Mutating a nanobody against a glyoxalase family protein

The surface this nanobody covers consists of a helix, a short stretch of strand, several acidic loop residues and a leucine-bearing C-terminal tail. It belongs to a glyoxalase/bleomycin resistance/dioxygenase family protein from a Gammaproteobacteria bacterium. All structures and binding outcomes here are computed, not measured.

Target sequence: MKLHLSLSVNDFDASVAFYSRLFRLEPKVLKDGYAKWDVEEPPVNFAIEQGAGTQGVDHLGIQADSDEELDELASRVRESGQPFLDVERLDCCHARMDKAWVKGMADEKWEVFLTHRHDLEEYGETQGEALSAL

Starting nanobody: QVQLQESGGGLVQAGGSLRLSCAASGSTFFILAMGWYRQAPGKEREQVAGITFIGRTKYADSVKGRFTISRDNDTVYLQMNSLKPEDTAVYYCAAATVRSYRTGNGFGYWGQGTQVTVSS

Computed backbone of the complex, before any changes:
Amino acid sequence: MKLHLSLSVNDFDASVAFYSRLFRLEPKVLKDGYAKWDVEEPPVNFAIEQGAGTQGVDHLGIQADSDEELDELASRVRESGQPFLDVERLDCCHARMDKAWVKGMADEKWEVFLTHRHDLEEYGETQGEALSAL
Amino acid sequence: QVQLQESGGGLVQAGGSLRLSCAASGSTFFILAMGWYRQAPGKEREQVAGITFIGRTKYADSVKGRFTISRDNDTVYLQMNSLKPEDTAVYYCAAATVRSYRTGNGFGYWGQGTQVTVSS
Repeated sequence: MKLHLSLSVNDFDASVAFYSRLFRLEPKVLKDGYAKWDVEEPPVNFAIEQGAGTQGVDHLGIQADSDEELDELASRVRESGQPFLDVERLDCCHARMDKAWVKGMADEKWEVFLTHRHDLEEYGETQGEALSAL
Repeated sequence: QVQLQESGGGLVQAGGSLRLSCAASGSTFFILAMGWYRQAPGKEREQVAGITFIGRTKYADSVKGRFTISRDNDTVYLQMNSLKPEDTAVYYCAAATVRSYRTGNGFGYWGQGTQVTVSS
């Protein structure tokens, strides 16, 4: 299980440089308008997206490593007493249930998700491999 | 933009050593990775070695154990030991910036090349 942070940034290239040096880590994914680092100490899934307006934290999250962890986290979300949304993703031909959203006490968004499905659905699995080919 | 200047090429006998250097200049873009490529006459350009800004390295199988890549900020080096006649080629320095990589160009900046000739 690891923490997730997603930021909206307006100067994408400068932001990639800053976070790469801060973490001393190459992005796992780097493509037009999106970058992600798999930080191991502390354990963080850190992402940035190219924005064009207000910069800042777009959402926070908890990344589950198994369906059992996801189910436990989803149960906590449903029992929290906060506004929440269970998301069943309807792909063109398939229903996928692998995330939930909950609103925090500061009106921030929390995402609870499973690593494998999240990476496959949003950004594809090959971007990190392309960076290692450098 | 980034300009790359190689140095250190030349003529050497088989079994000898050379050290190539490449300095990046002209602009201070963040350089994700630098590398060395080579091209022999009539052959395609091939990657010899690469190094990222955190020091992660990659080598072609044909040079593993003989060549060592290193990087000091925006200067990259290639120490070439136990040179063989088949190492004869023009050696090119290359660099990848955030922009060149994210736009699909990968190593988007190249030097003019330096000749390495290994005689038997």

Numbering runs sequentially along each chain, without an antibody scheme. At the start, the binder's CDR1 lays F30 against the helix, while T52 and R56 in CDR2 hold target E26. In CDR3, Y101 rests against the tail and R102 pairs with target D13 and D32. Each trial makes two mutations in the parent, the best binder so far.

1. Would T52G with Y101R be expected to raise or lower binding? Result: Lower it sharply, most likely. In the parent, T52 hydrogen-bonds to target E26, while Y101 contacts target L30, A130, L131 and L134. Glycine has no hydroxyl, and arginine brings charge to a nonpolar patch. Either could be costly, but the variant has no reliable pose to confirm it.

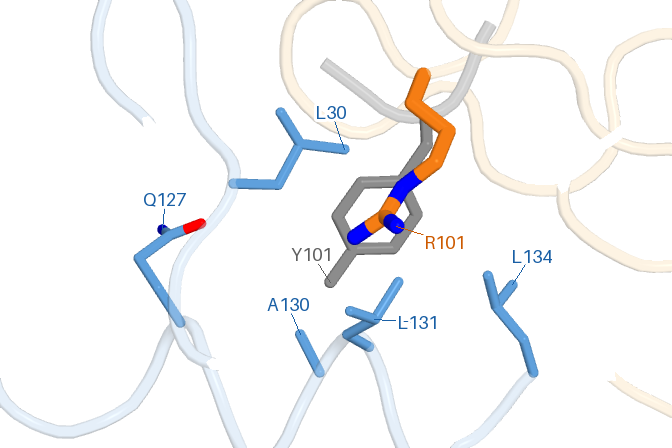
Y101R on the parent's pose near target L30, A130, L131 and L134, with the old side chain gray, the new one orange and target residues blue. Throughout, dashed lines are the polar contacts of just the one model drawn; some don't hold up in repeat predictions, and the text doesn't count them.

2. Assume T52D and Y101L are introduced. Is binding predicted to drop? Result: Yes, steeply. The complex is too uncertain to inspect. Aspartate may repel target E26, and leucine, though hydrophobic, cannot reproduce the hydrogen bond from binder Y101 to the backbone of target A130.

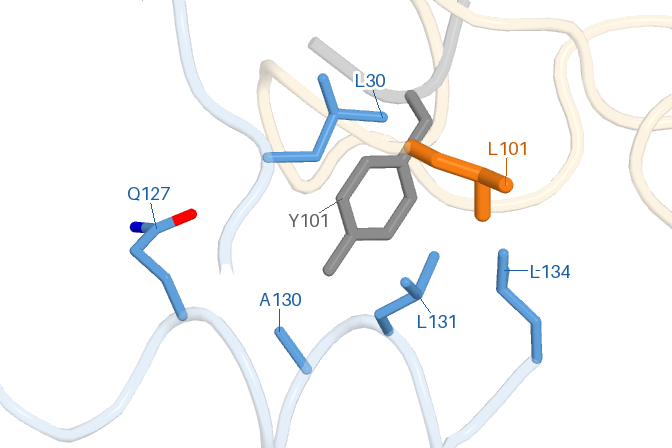
Y101L on the parent's pose, beside target L30, A130, L131 and L134.

3. Do L32F and R56M do anything to binding? Result: Yes, they greatly weaken predicted binding. Binder L32 touches target L131, and R56 forms a salt bridge with target E26. No dependable pose emerges, but methionine gives up that charge pair, and phenylalanine might crowd the tail.

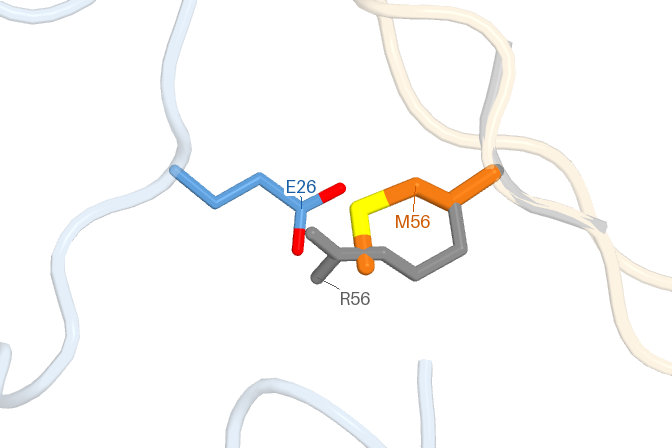
R56M on the parent's pose, beside target E26.

4. What do F30M and Y101H do to affinity? Result: They lower predicted affinity by a wide margin. Binder F30 lies against target A17, S20 and R21. Flexible methionine may fit there less snugly, and the smaller, more polar histidine may cover the target's leucines poorly. The new contacts are unresolved.

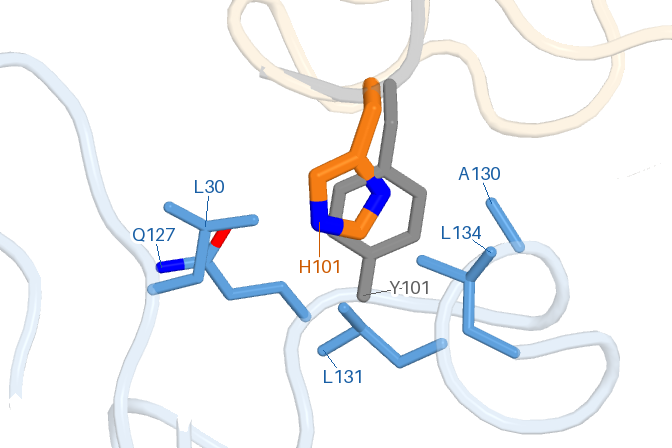
Y101H with target L30, A130, L131 and L134.

5. Is G50W with Y101N an improvement over the parent? Result: No, it is predicted to be a large step backward. Binder G50 in CDR2 only grazes target L134, yet there may be no room for tryptophan. Asparagine also removes the ring lying against the tail. The variant cannot be placed reliably.

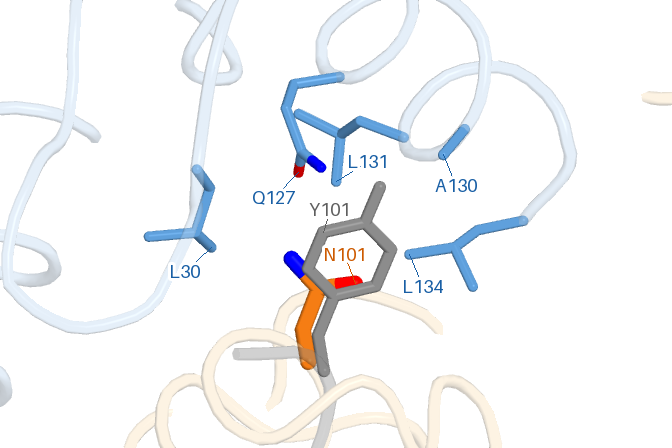
Y101N on the parent's pose, near target L30, A130, L131 and L134.

6. Do T52V and R56L make the nanobody bind better? Result: No, it is expected to bind far worse. Valine resembles threonine in size but lacks its hydroxyl, and leucine has no charge. Target E26 would thus lose both its hydrogen bond and its salt bridge, a plausible cause even without a trustworthy pose.

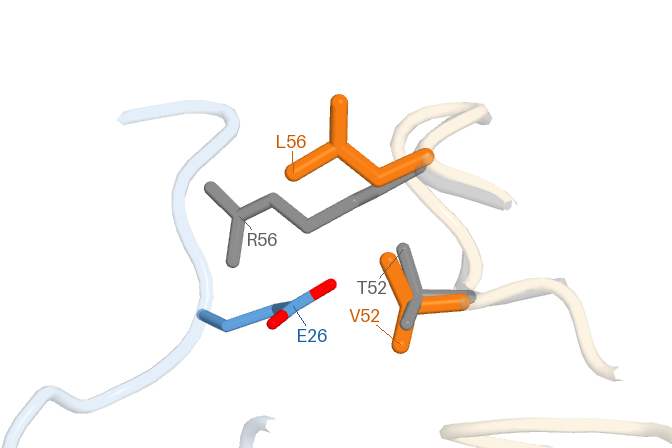
T52V and R56L on the parent's pose, beside target E26.

7. Would L32S with V98I be expected to raise or lower binding? Result: Lower it substantially, most likely. Serine offers target L131 little nonpolar surface, while isoleucine adds bulk where binder V98 in CDR3 meets target D13 and V16. With the binding geometry uncertain, neither can be singled out.

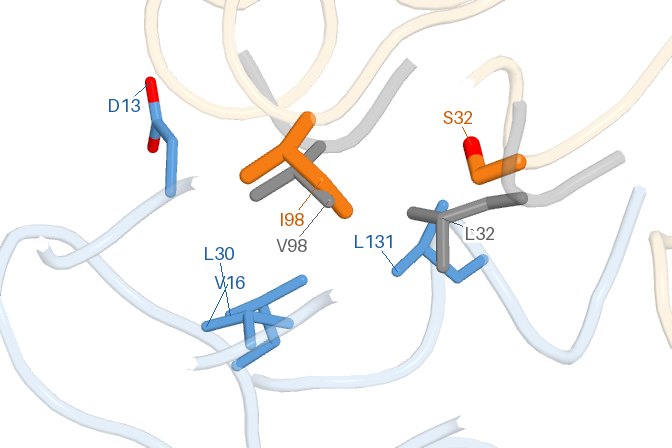
L32S and V98I with target D13, V16, L30 and L131.

8. Suppose T52D and F53Y are introduced. Is binding predicted to drop? Result: Yes, heavily. Binder T52 and F53 both touch target E26, and F53 also meets target S20. Aspartate again risks repelling the glutamate. No clear pose shows what the tyrosine does, and the starting design remains the parent.

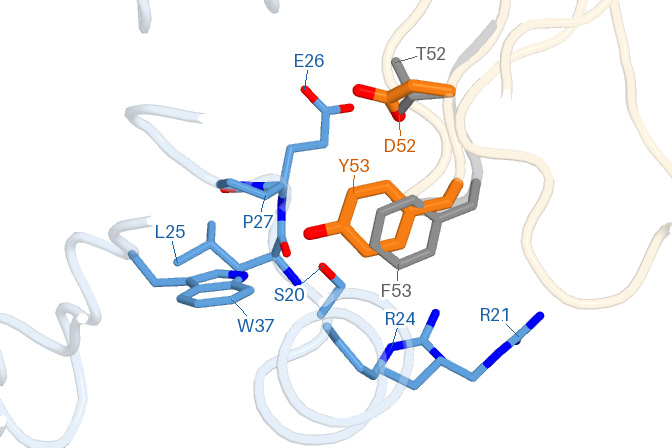
T52D and F53Y on the parent's pose, near target S20, R21 and E26.

9. Do F29Y and F30Y change binding at all? Result: Yes, they strengthen predicted binding. Binder F29 has no steady contact, whereas Y29 lies against target A17 and R21, hydrogen-bonds to the backbone of target F18, and bonds through its own backbone to R21. Binder position 30 shifts from target A17, S20 and R21 to D13 and A14. Two rings now cover the helix, which probably explains the gain. Both mutations are carried forward.

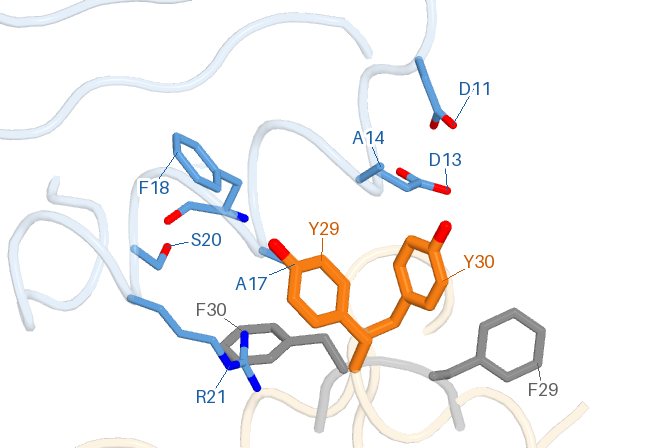
F29Y and F30Y with target D13, A14, A17, F18 and R21.

10. What do V98I and R102S do to affinity? Result: They lower predicted affinity. Binder I98 adds contacts with target A17 and L30. S102 touches target L30 and K31 and makes a backbone hydrogen bond with D32, but gives up arginine's salt bridges and its contact with target F12. Binder R99 picks up target D13 and D32, while binder Y29 loses its bond to target F18. The losses apparently outweigh the gains, and the parent stays.

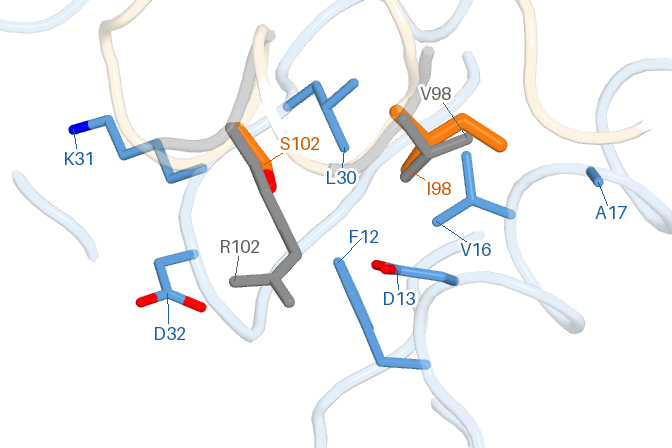
V98I and R102S with target F12, D13, V16, L30 and D32.

11. Is Y30I with R102Y an improvement over the parent? Result: No, predicted binding is far poorer. The pair removes the ring against target D13 and A14 along with the charge facing target D13 and D32. Without a credible pose, the contacts cannot say which change matters.

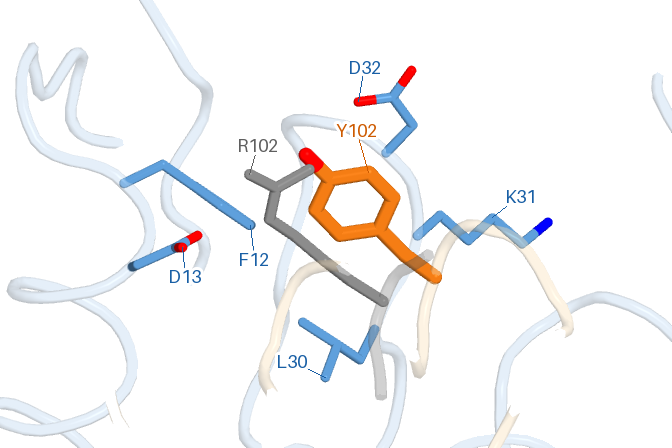
R102Y with target F12, D13, L30, K31 and D32.

12. Do Y30K and K58N make the nanobody bind better? Result: No, modelled binding is much worse, with no settled pose. Lysine might seem suited to target D13, but it lacks the flat face binder Y30 presents to the helix. Binder K58 only brushes target S132, A133 and L134, though its loss may also count.

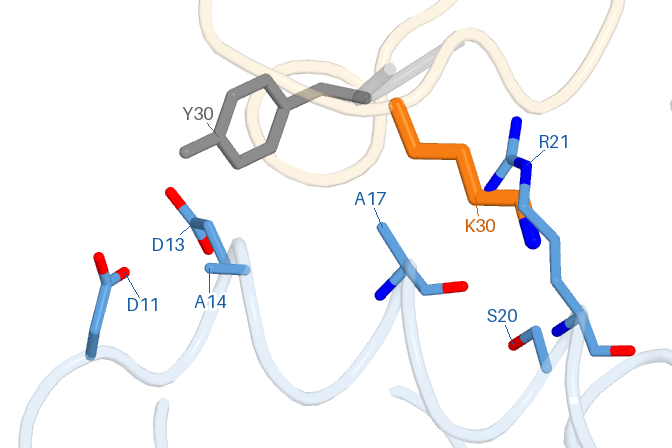
Y30K on the parent's pose, near target D11, D13 and A14.

13. Would F53V with F107R be expected to raise or lower binding? Result: Lower it greatly, most likely. Binder F53 contacts target S20, R21 and E26, and F107 in CDR3 contacts target L134. Valine may be too short, and arginine is probably a poor partner for leucine. Where the variant sits is uncertain.

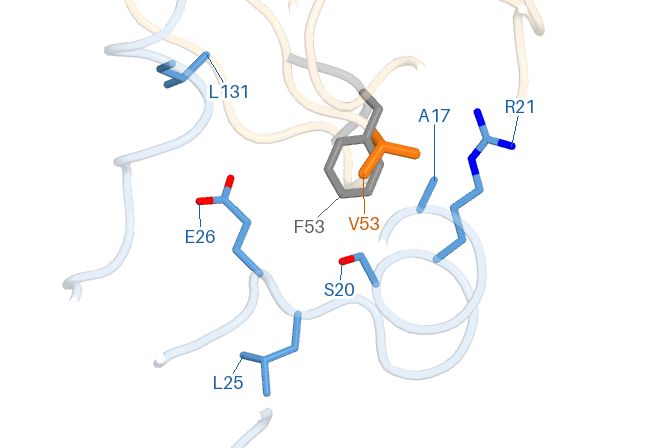
F53V with target A17, S20, R21 and E26.

14. Assume Y30E and R102N are introduced. Is binding predicted to drop? Result: Yes, severely. Glutamate puts negative charge near target D13, while asparagine removes the salt bridges to target D13 and D32. A charge mismatch is plausible, although no reliable structure supports it.

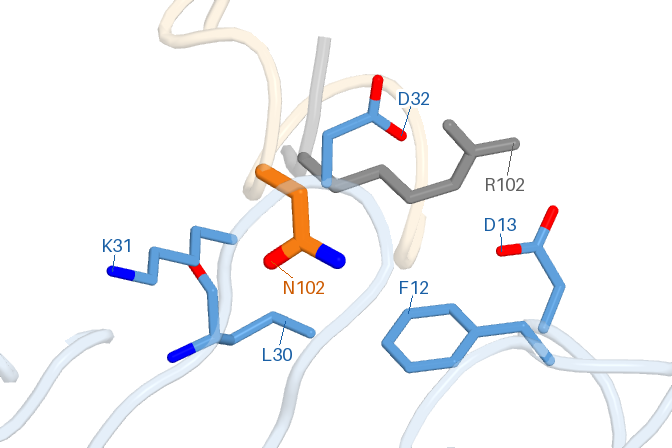
R102N on the parent's pose, near target F12, D13 and D32.

15. Do I31Y and I54Y do anything to binding? Result: Yes, they are predicted to weaken it drastically. Binder I31 in CDR1 hydrogen-bonds to target R21 through its backbone, and I54 in CDR2 rests against target R24 and E26. Larger rings might displace either loop, but the new arrangement is unresolved.

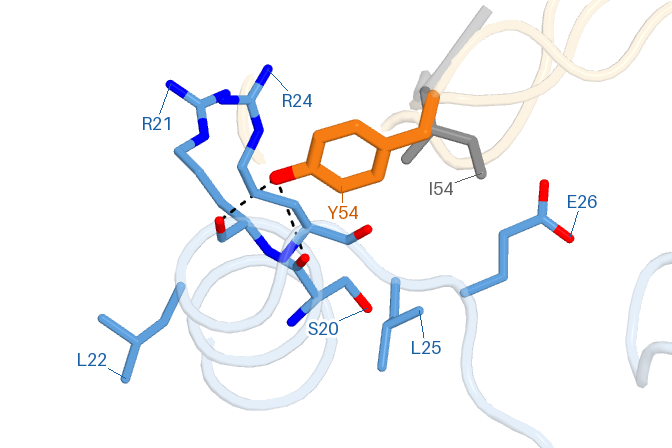
I54Y with target R21, R24, L25 and E26.

16. What do F53I and R102Y do to affinity? Result: They raise predicted affinity. Binder I53 keeps target S20 and R21 and trades E26 for A17. Y102 gives up the salt bridges but spreads across target F12, D13, L30, K31 and D32, hydrogen-bonding to D13. Elsewhere, binder I54 reaches target L25, K58 bonds to the backbone of target S132, and Y29 gains target A14 while losing its bond to F18. Broader packing may explain the gain. R102Y also appears in trial 11, so the accompanying mutation evidently matters. Both mutations are carried forward.

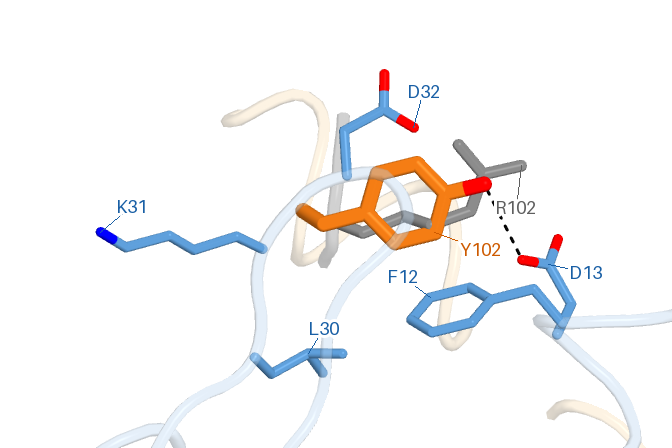
R102Y among target F12, D13, L30, K31 and D32.

17. Is I54N with Y102K an improvement over the parent? Result: No, it is a large predicted setback. Binder K102 restores salt bridges to target D13 and D32. N54 keeps target L25 and gains a backbone hydrogen bond to E26, but no longer packs against R24 or E26. Binder Y29, I53 and A96 lose target A14, A17 and L134, respectively. The charge pairs seem unable to offset the lost packing.

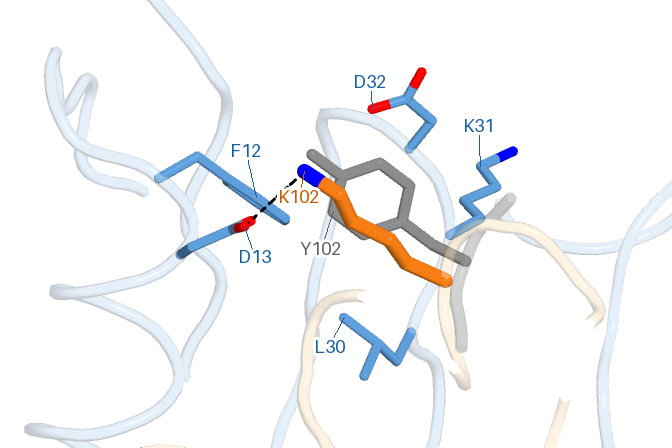
Y102K with target F12, D13, L30, K31 and D32.

18. Do Y102F and G106I make the nanobody bind better? Result: No, it is predicted to bind far worse. Binder F102 keeps target L30, K31 and D32 but loses F12 and D13, including the hydrogen bond. I106 in CDR3 presses on target L134, which glycine hardly reaches, while binder A96 loses that contact. New links from binder Y30 to target D11 and from binder R99 to target D32 do not appear to compensate. The missing hydroxyl, the added bulk or both could be responsible.

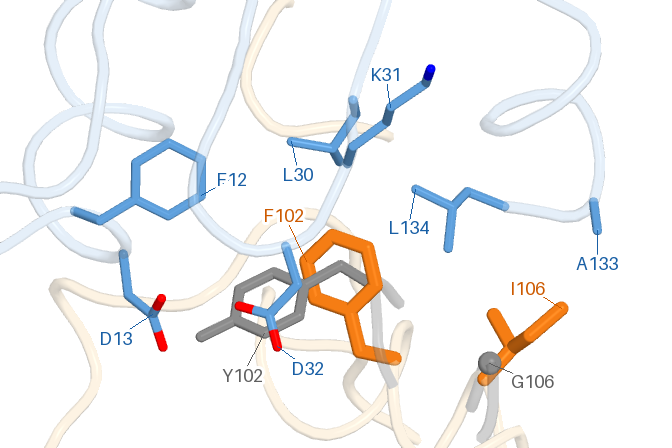
Y102F and G106I with target F12, D13, D32 and L134.

The best design is the one from trial 16. It carries F29Y, F30Y, F53I and R102Y, has a confidently modelled interface, and is predicted to bind far better than the start.

Final nanobody: QVQLQESGGGLVQAGGSLRLSCAASGSTYYILAMGWYRQAPGKEREQVAGITIIGRTKYADSVKGRFTISRDNDTVYLQMNSLKPEDTAVYYCAAATVRSYYTGNGFGYWGQGTQVTVSS

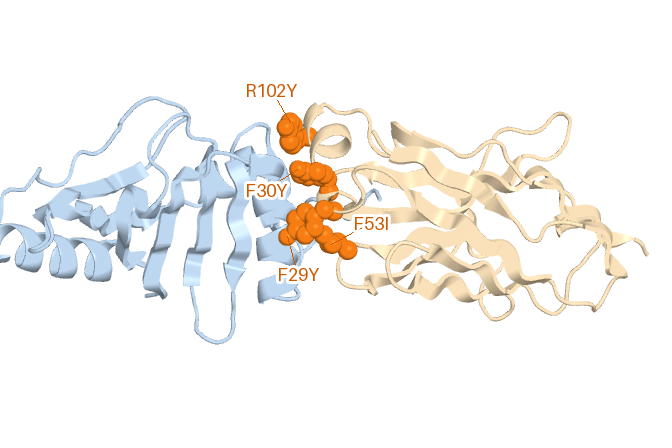
The whole final complex, with the target pale blue, the binder pale orange and the mutated side chains as orange spheres.

What does this target want from a binder? Because the mutations come in pairs, preferences at single positions are inferences. Along the target helix, the predictions favor tyrosines at binder positions 29 and 30, with I53 and V98 alongside. Around target E26, they favor a hydroxyl at binder 52, a positive charge at 56 and a branched hydrophobic side chain at 54.

At the tail, they favor nonpolar cover for target L131 and L134 from binder L32, A33, A96, Y101 and F107. At binder 102, they favor tyrosine in the company of I53, combining broad packing with a hydrogen bond to target D13.

The predictions disfavor pairs that replace binder Y101, put acidic side chains at binder 30 or 52, strip target E26 of its polar partners, or add bulk at binder G50 or G106. Salt bridges at binder 102 are not enough on their own to secure better predicted binding.